Interviewer: The target is a DprA winged helix domain-containing protein from Burkholderiales.

Target sequence: MDAQSPSREVAAAAEVIRQHLLQHPQASDTAEGIQRWWVLPQLGEVSLQVVEAALALLETEGVIQRLQQAWAPTAYLAARPQGEGRRPTDH

Starting minibinder: SPPAPRTFRIEIKSKKYGILNITLPVEELSEANARESARAMREEYGSSEEDVERVLASFRAALQ

Modelled complex:
């Protein structure tokens, strides 16, 4: 069965990045930092191209946003705070 | 062993964005980038002056 989706490597990197942001909602880094500090510990070496493709995928899904900077490479971080903060009360 | 790309990593404490970790190629370090990072920290990120001074000291050490 052939998939016309992203490679399995890209999908795996995207999942690692997604989970990292769920656990650390205020985390950020550049693509090289994400490769080294978020992805490498979980998947080993993946190319920077794979990380960038995963970030592009997550951006199209609204999971992350870019912070462009004049003095440094683009940083990536969670797209926005998760909802408005109030959780429903049970009883 | 293969040579690794030379990078410099800066951790910026930011009220607006949380902890910003920025990884740069060493070749892109400059005094102009240090000044611009300090400006951005003060004017855009909501960082304390202590954090600005720490980041500038890190740039200075790396530029020596």
């Amino acid at each position: 069965m052939d998939a016309q989706s992203p490679s399995r490597e890209v999908a795996a990197a995207a999942e690692v990045i997604r989970q990292h942001l769920l656990q650390h909602p205020q985390a950020s880094d550049t693509a090289e930092g994400i490769q080294r500090w978020w992805v490498l510990p979980q998947l080993g070496e993946v190319s920077l191209q794979v990380v960038e493709a995963a970030l592009a995928l997550l951006e199209t899904e609204g999971v992350i946003q870019r912070l462009q900077q004049a003095w440094a490479p683009t940083a990536y971080l969670a797209a926005r705070p998760q909802g408005e903060g109030r959780r429903p009360t049970d009883h | 062993s293969p040579p690794a790309p030379r990078t410099f990593r800066i951790e910026i404490k930011s009220k607006k964005y949380g902890i910003l970790n920025i990884t740069l190629p060493v070749e892109e370090l400059s005094e102009a980038n240090a000044r611009e990072s300090a400006r951005a920290m003060r004017e855009e990120y909501g960082s304390s002056e202590e954090d600005v001074e720490r980041v500038l000291a890190s740039f200075r050490a790396a530029l020596q």

Designer: Every structure and effect here is predicted, and none is measured.

Interviewer: What is the expected effect of the binder mutations Asn21→Pro/Asn33→Phe?

Designer: They are expected to diminish binding. In the parent sequence, Asn21 makes a backbone hydrogen bond to target Ser28, and Asn33 rests against target Trp71. The variant has no reliable placement. Proline lacks a backbone NH and may disturb the strand, but either mutation could be responsible.

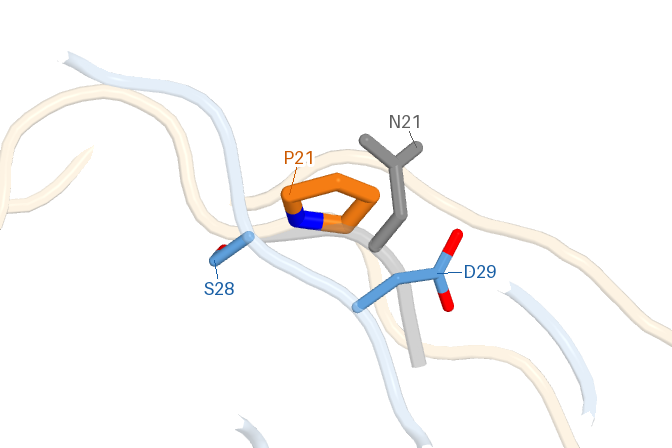
Asn21→Pro near target Ser28 and Asp29, with the old side chain gray, the new one orange and target residues blue. Each close-up shows one of several predicted models, with close polar atoms joined by dashes; a bond that most other predictions lack is treated as absent in the text.

Interviewer: Is Asn21→Met harmful or helpful?

Designer: Neither, the predictions suggest, so Asn21 stays. Methionine keeps the backbone bond to target Ser28 and also leans on target Asp29. The backbone probably matters more here than the side chain.

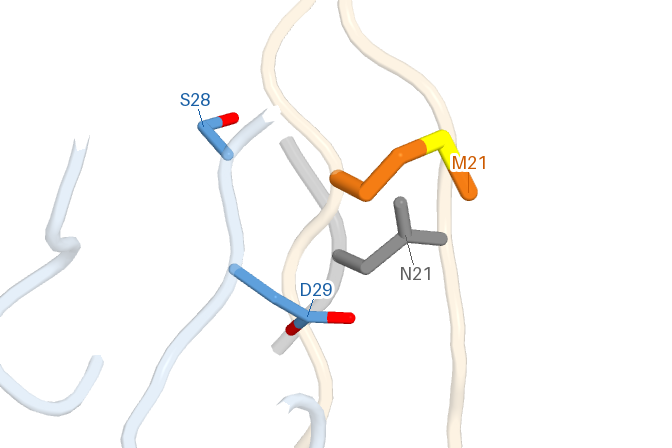
Asn21→Met beside target Ser28 and Asp29.

Interviewer: Which binds more strongly, Lys16→Glu/Ile19→Pro or the parent sequence?

Designer: The variant is predicted to be stronger and becomes the parent sequence. Loop residue Lys16 has no lasting contact, whereas Glu16 grazes target Arg80, plausibly replacing charge repulsion with attraction. In the second strand, Pro19 keeps isoleucine's backbone bond to target Ser28 and adds packing against target Gln26. Either could supply the gain.

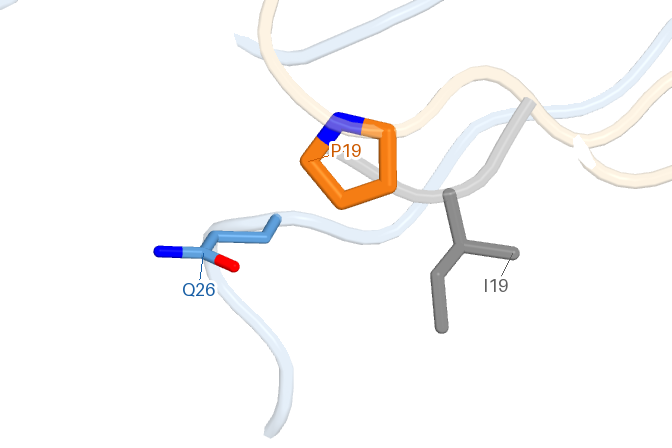
Ile19→Pro beside target Gln26.

Interviewer: What should Pro3→Asn/Tyr17→Gly/Asn21→Met do to binding?

Designer: It is expected to diminish binding greatly, and the variant's position is uncertain. Pro3 has no regular target partner, and Met21 was tolerated earlier. That casts suspicion on Gly17, which removes the loop's ring from target Leu67 and Leu77.

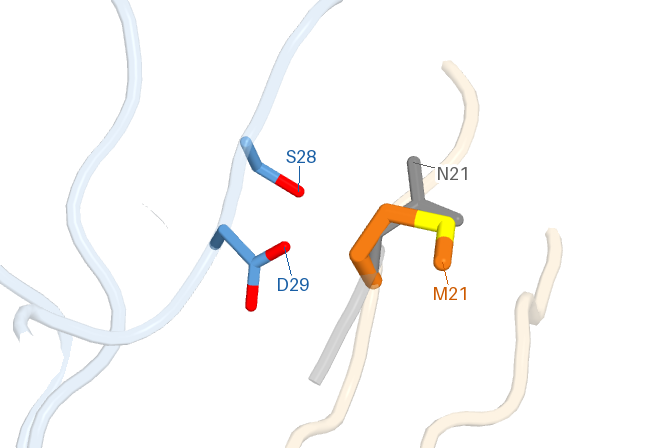
Asn21→Met near target Ser28 and Asp29, with the variant laid onto the earlier design's pose.

Interviewer: Does Tyr17→Phe/Asn21→Val/Glu28→Leu help or harm?

Designer: It harms badly in the prediction, leaving no dependable complex. In the parent sequence, Tyr17 covers the two target leucines, Asn21 bonds through backbone to target Ser28 and Asp29, and Glu28 brushes target Pro73. Phenylalanine keeps a ring and valine suits strands, so these contacts don't explain so large a loss.

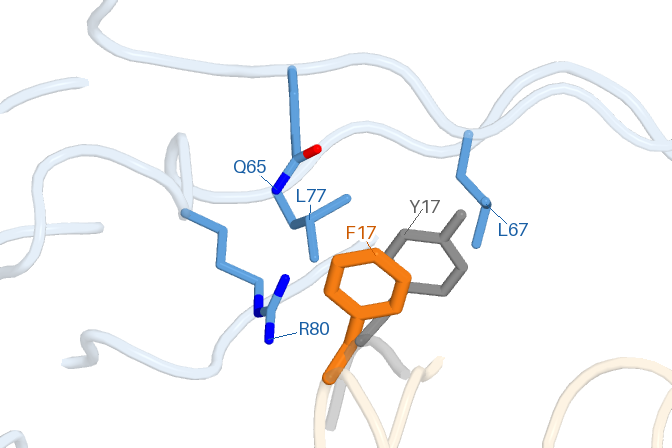
Tyr17→Phe among target Gln65, Leu67, Leu77 and Arg80.

Interviewer: Rank Thr23→Leu/Phe59→Ile against the parent sequence.

Designer: The parent sequence is predicted to bind far more strongly. Its strand residue Thr23 makes backbone bonds to target Asp29 and Thr30, adds another hydrogen bond to Asp29, and fits against target Gly33. Phe59, in the second helix, meets target Trp71. The variant can't be placed with confidence, but losing either the hydroxyl or the ring could be costly.

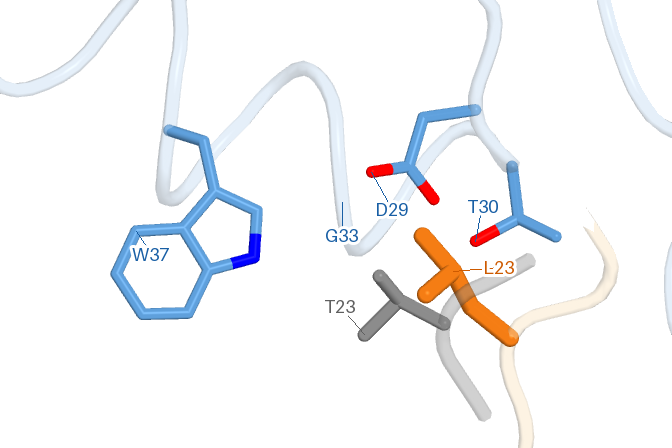
Thr23→Leu near target Asp29, Thr30, Gly33 and Trp37, with the variant laid onto the earlier design's pose.

Interviewer: What do you expect from Glu16→Lys/Leu24→Gly/Ser37→Phe?

Designer: Weaker predicted binding, with no clear bound arrangement. This step reverses the charge near target Arg80, removes a side chain lying on target Pro73, and puts a rigid ring where serine meets target Trp71. Their effects can't be separated.

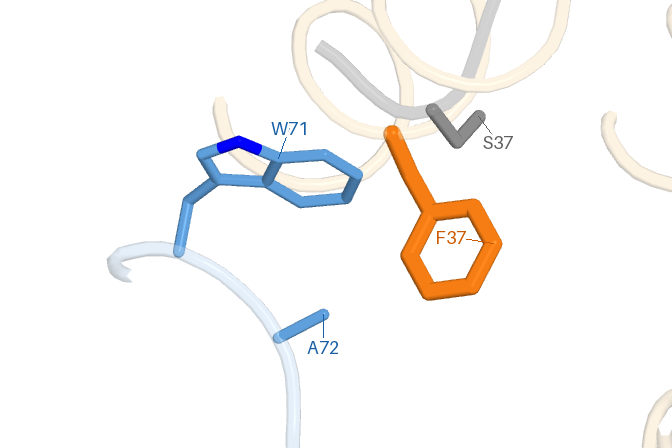
Ser37→Phe beside target Trp71 and Ala72.

Interviewer: Is Thr23→Arg helpful or harmful?

Designer: Harmful, as modelled. Arginine might seem a good partner for target Asp29, but no trustworthy complex emerges. I infer that the small threonine, hydrogen bonding to Asp29 while tucked against target Gly33, fits where a long side chain doesn't.

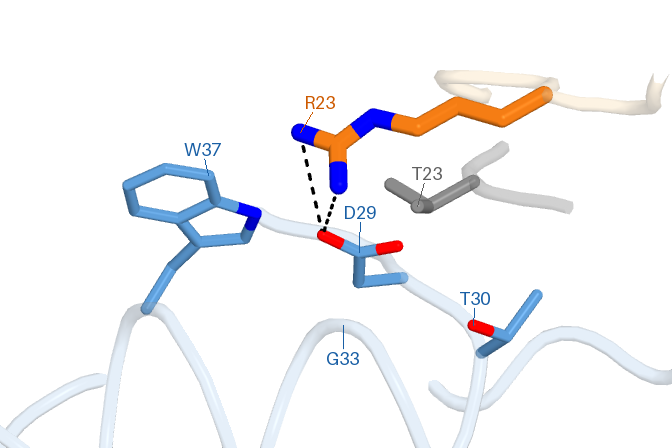
Thr23→Arg near target Asp29, Thr30, Gly33 and Trp37.

Interviewer: How does Glu16→Val/Leu20→Gln/Glu36→Pro compare with the parent sequence?

Designer: The parent sequence is computed to be much stronger. Its Glu16 lightly touches target Arg80, Leu20 sits on target Leu67, and Glu36 lies against target Ala70 and Trp71. The variant's contacts are unresolved. Proline may disrupt the first helix, while the other mutations give up a charge and a hydrophobic side chain.

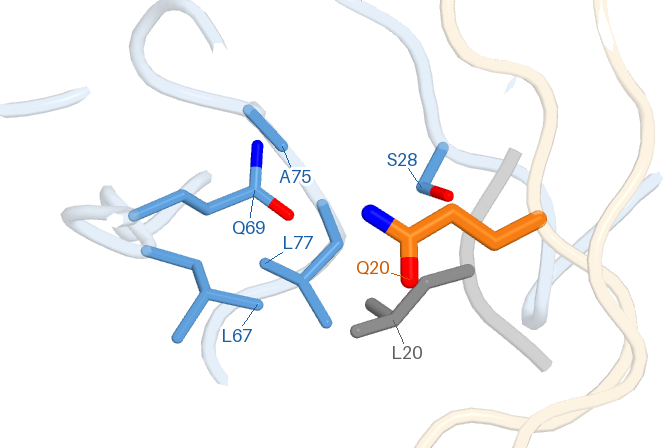
Leu20→Gln among target Ser28, Leu67, Gln69, Ala75 and Leu77.

Interviewer: What is the expected effect of Ser37→Met?

Designer: It is expected to enhance binding greatly, and it is carried forward. Both residues contact target Trp71 from the first helix, but flexible, hydrophobic methionine probably covers the indole better than serine, and may adapt where phenylalanine cannot. The gain comes despite binder Leu24 losing touch with target Pro73.

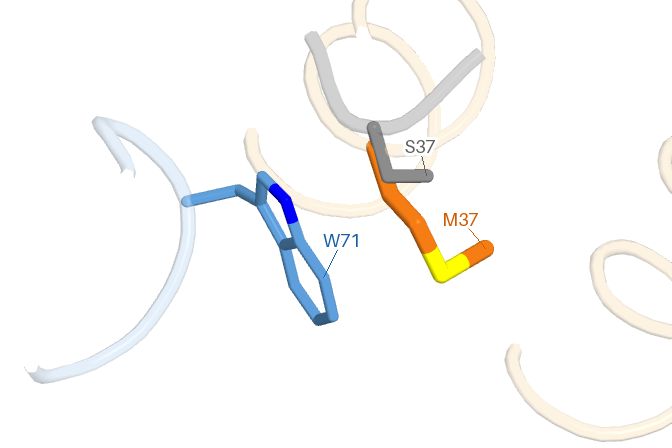
Ser37→Met beside target Trp71.

Interviewer: Is Glu28→Tyr harmful or helpful?

Designer: Helpful, by the prediction, so it joins the parent sequence. Glu28 has no steady contact at this point, whereas tyrosine reaches from its loop to target Ala72 and Pro73. An aromatic face likely suits those nonpolar residues better than a carboxylate.

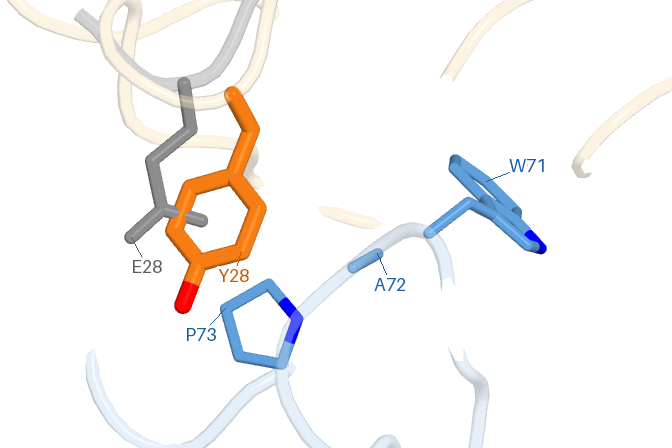
Glu28→Tyr near target Trp71, Ala72 and Pro73.

Interviewer: Which is stronger, Tyr17→Trp/Leu24→Tyr/Glu36→Gly or the parent sequence?

Designer: The parent sequence, by a wide predicted margin, and the variant finds no convincing fit. Larger rings might crowd the places where Tyr17 meets target Leu67 and Leu77 and Leu24 meets target Ala72. Glycine removes a side chain from target Ala70 and Trp71 and may loosen the helix. No single cause is isolated.

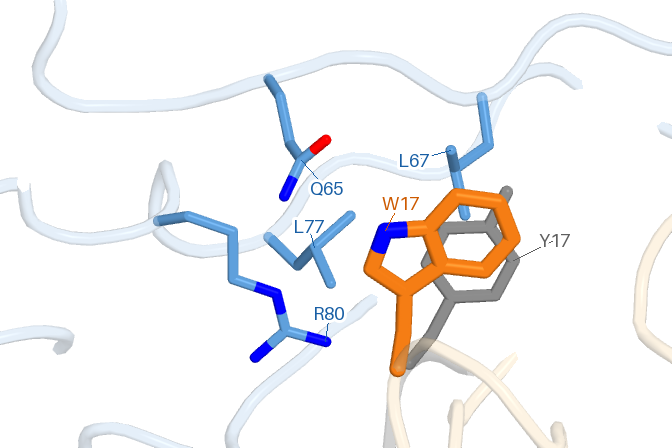
Tyr17→Trp among target Gln65, Leu67, Leu77 and Arg80.

Interviewer: How should Thr23→Tyr/Tyr28→Met affect binding?

Designer: It is expected to diminish it. Met28 retains contact with target Ala72 and Pro73. Tyr23, however, merely rests on target Asp29, without threonine's hydrogen bonds, and binder Asn21 loses its backbone bond to Asp29 too. Position 23 is the likelier cause, though both mutations may contribute.

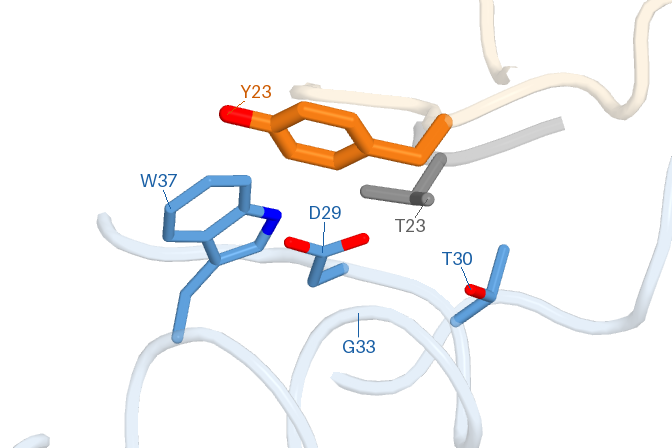
Thr23→Tyr near target Asp29, Thr30, Gly33 and Trp37.

Interviewer: Does Phe59→Ile alone help or harm?

Designer: It is predicted to harm severely. Isoleucine loses phenylalanine's contact with target Trp71, and the interface shifts. Binder Pro19, Asn21 and Leu24 lose contacts with target Gln26, Asp29 and Ala72, respectively, while binder Thr7, Ile22 and Pro25 pick up target Arg36, Thr30 and Glu32. The ring seems to help seat the whole binder.

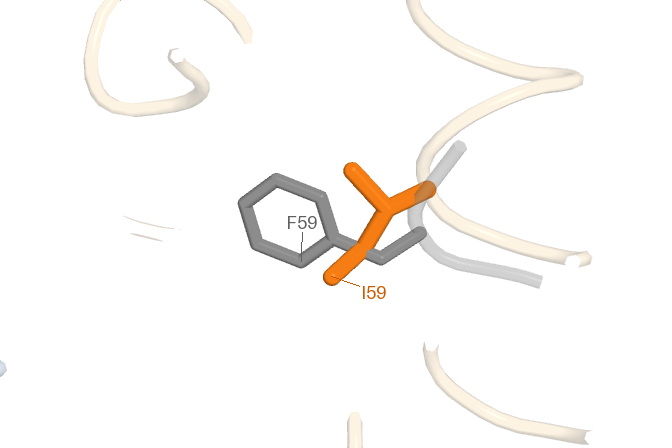
Phe59→Ile, with the old binder laid onto the new pose and no target residue close enough to draw.

Interviewer: Rank Pro2→Leu/Val55→Gly/Ser58→Glu against the parent sequence.

Designer: The variant appears stronger in the prediction and becomes the parent sequence. Position 2 is in a loop and the others are in the second helix, and none holds a target contact before or after. Binder Leu24 even loses target Ala72, so the contacts don't explain the gain.

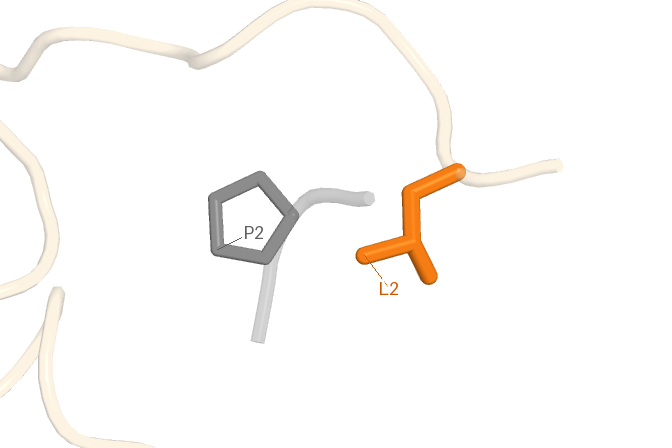
Pro2→Leu, with the old binder laid onto the new pose and no target residue near enough to show.

Interviewer: What effect do you expect from Leu20→Ser?

Designer: A large drop in predicted binding. This strand position trades packing against target Leu67 for a hydrogen bond to target Ser28. The bond apparently can't repay the lost hydrophobic contact, which also fits the poor result of the step containing Gln20.

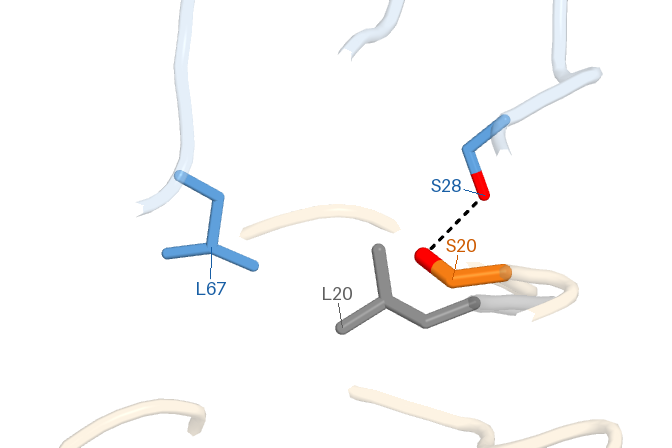
Leu20→Ser beside target Ser28 and Leu67.

Interviewer: Is Tyr17→Asp harmful or helpful?

Designer: Harmful, as computed. Tyrosine covers target Leu67 and Leu77, while aspartate finds no lasting partner, probably being too short and polar for that patch. Binder Glu16 also loses a backbone bond to target Arg80, although binder Pro25 gains contact with target Glu32.

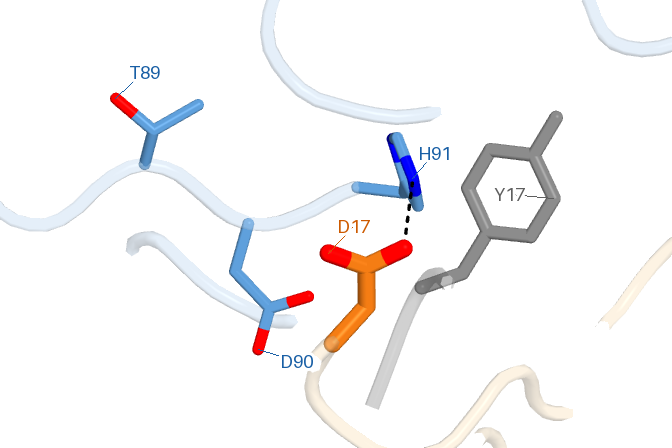
Tyr17→Asp with target Thr89, Asp90 and His91, the old binder laid onto the new pose.

Interviewer: Which design is best overall?

Designer: The one carrying Pro2→Leu/Lys16→Glu/Ile19→Pro/Glu28→Tyr/Ser37→Met/Val55→Gly/Ser58→Glu. It is predicted to be far better than the start, with a confidently modelled interface.

Its sequence is: SLPAPRTFRIEIKSKEYGPLNITLPVEYLSEANAREMARAMREEYGSSEEDVERGLAEFRAALQ

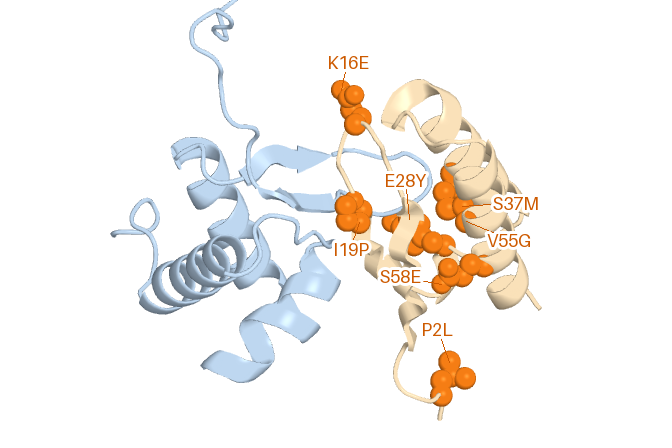
The whole final complex, with the target pale blue, the binder pale orange and side chains that differ from the start as orange spheres.

Interviewer: What does this target want from a binder?

Designer: The predictions favor enclosing target Trp71, especially with a flexible hydrophobic residue like Met37 and an aromatic one like Phe59. Binder Ile10, Ile12, Ile22, Asn33 and Glu36 surround it too, and binder Tyr45 hydrogen bonds to target Gln69 and Trp71. A ring at binder position 28 extends the cover to target Ala72 and Pro73.

They also favor backbone bonds from binder positions 21 and 23 to target Ser28, Asp29 and Thr30, with small, hydroxyl-bearing threonine at 23. Target Leu67 is best served by binder Leu20 and Tyr17, the latter also covering target Leu77. Binder Glu16 forms a salt bridge with target Arg80 in the final model, though its benefit is never isolated.

They argue against larger replacements for Thr23, small polar residues at 17 or 20, and losing the ring at 59. Proline or glycine at contact positions calls for caution, but that evidence comes only from combined mutations, and Pro19 is an exception.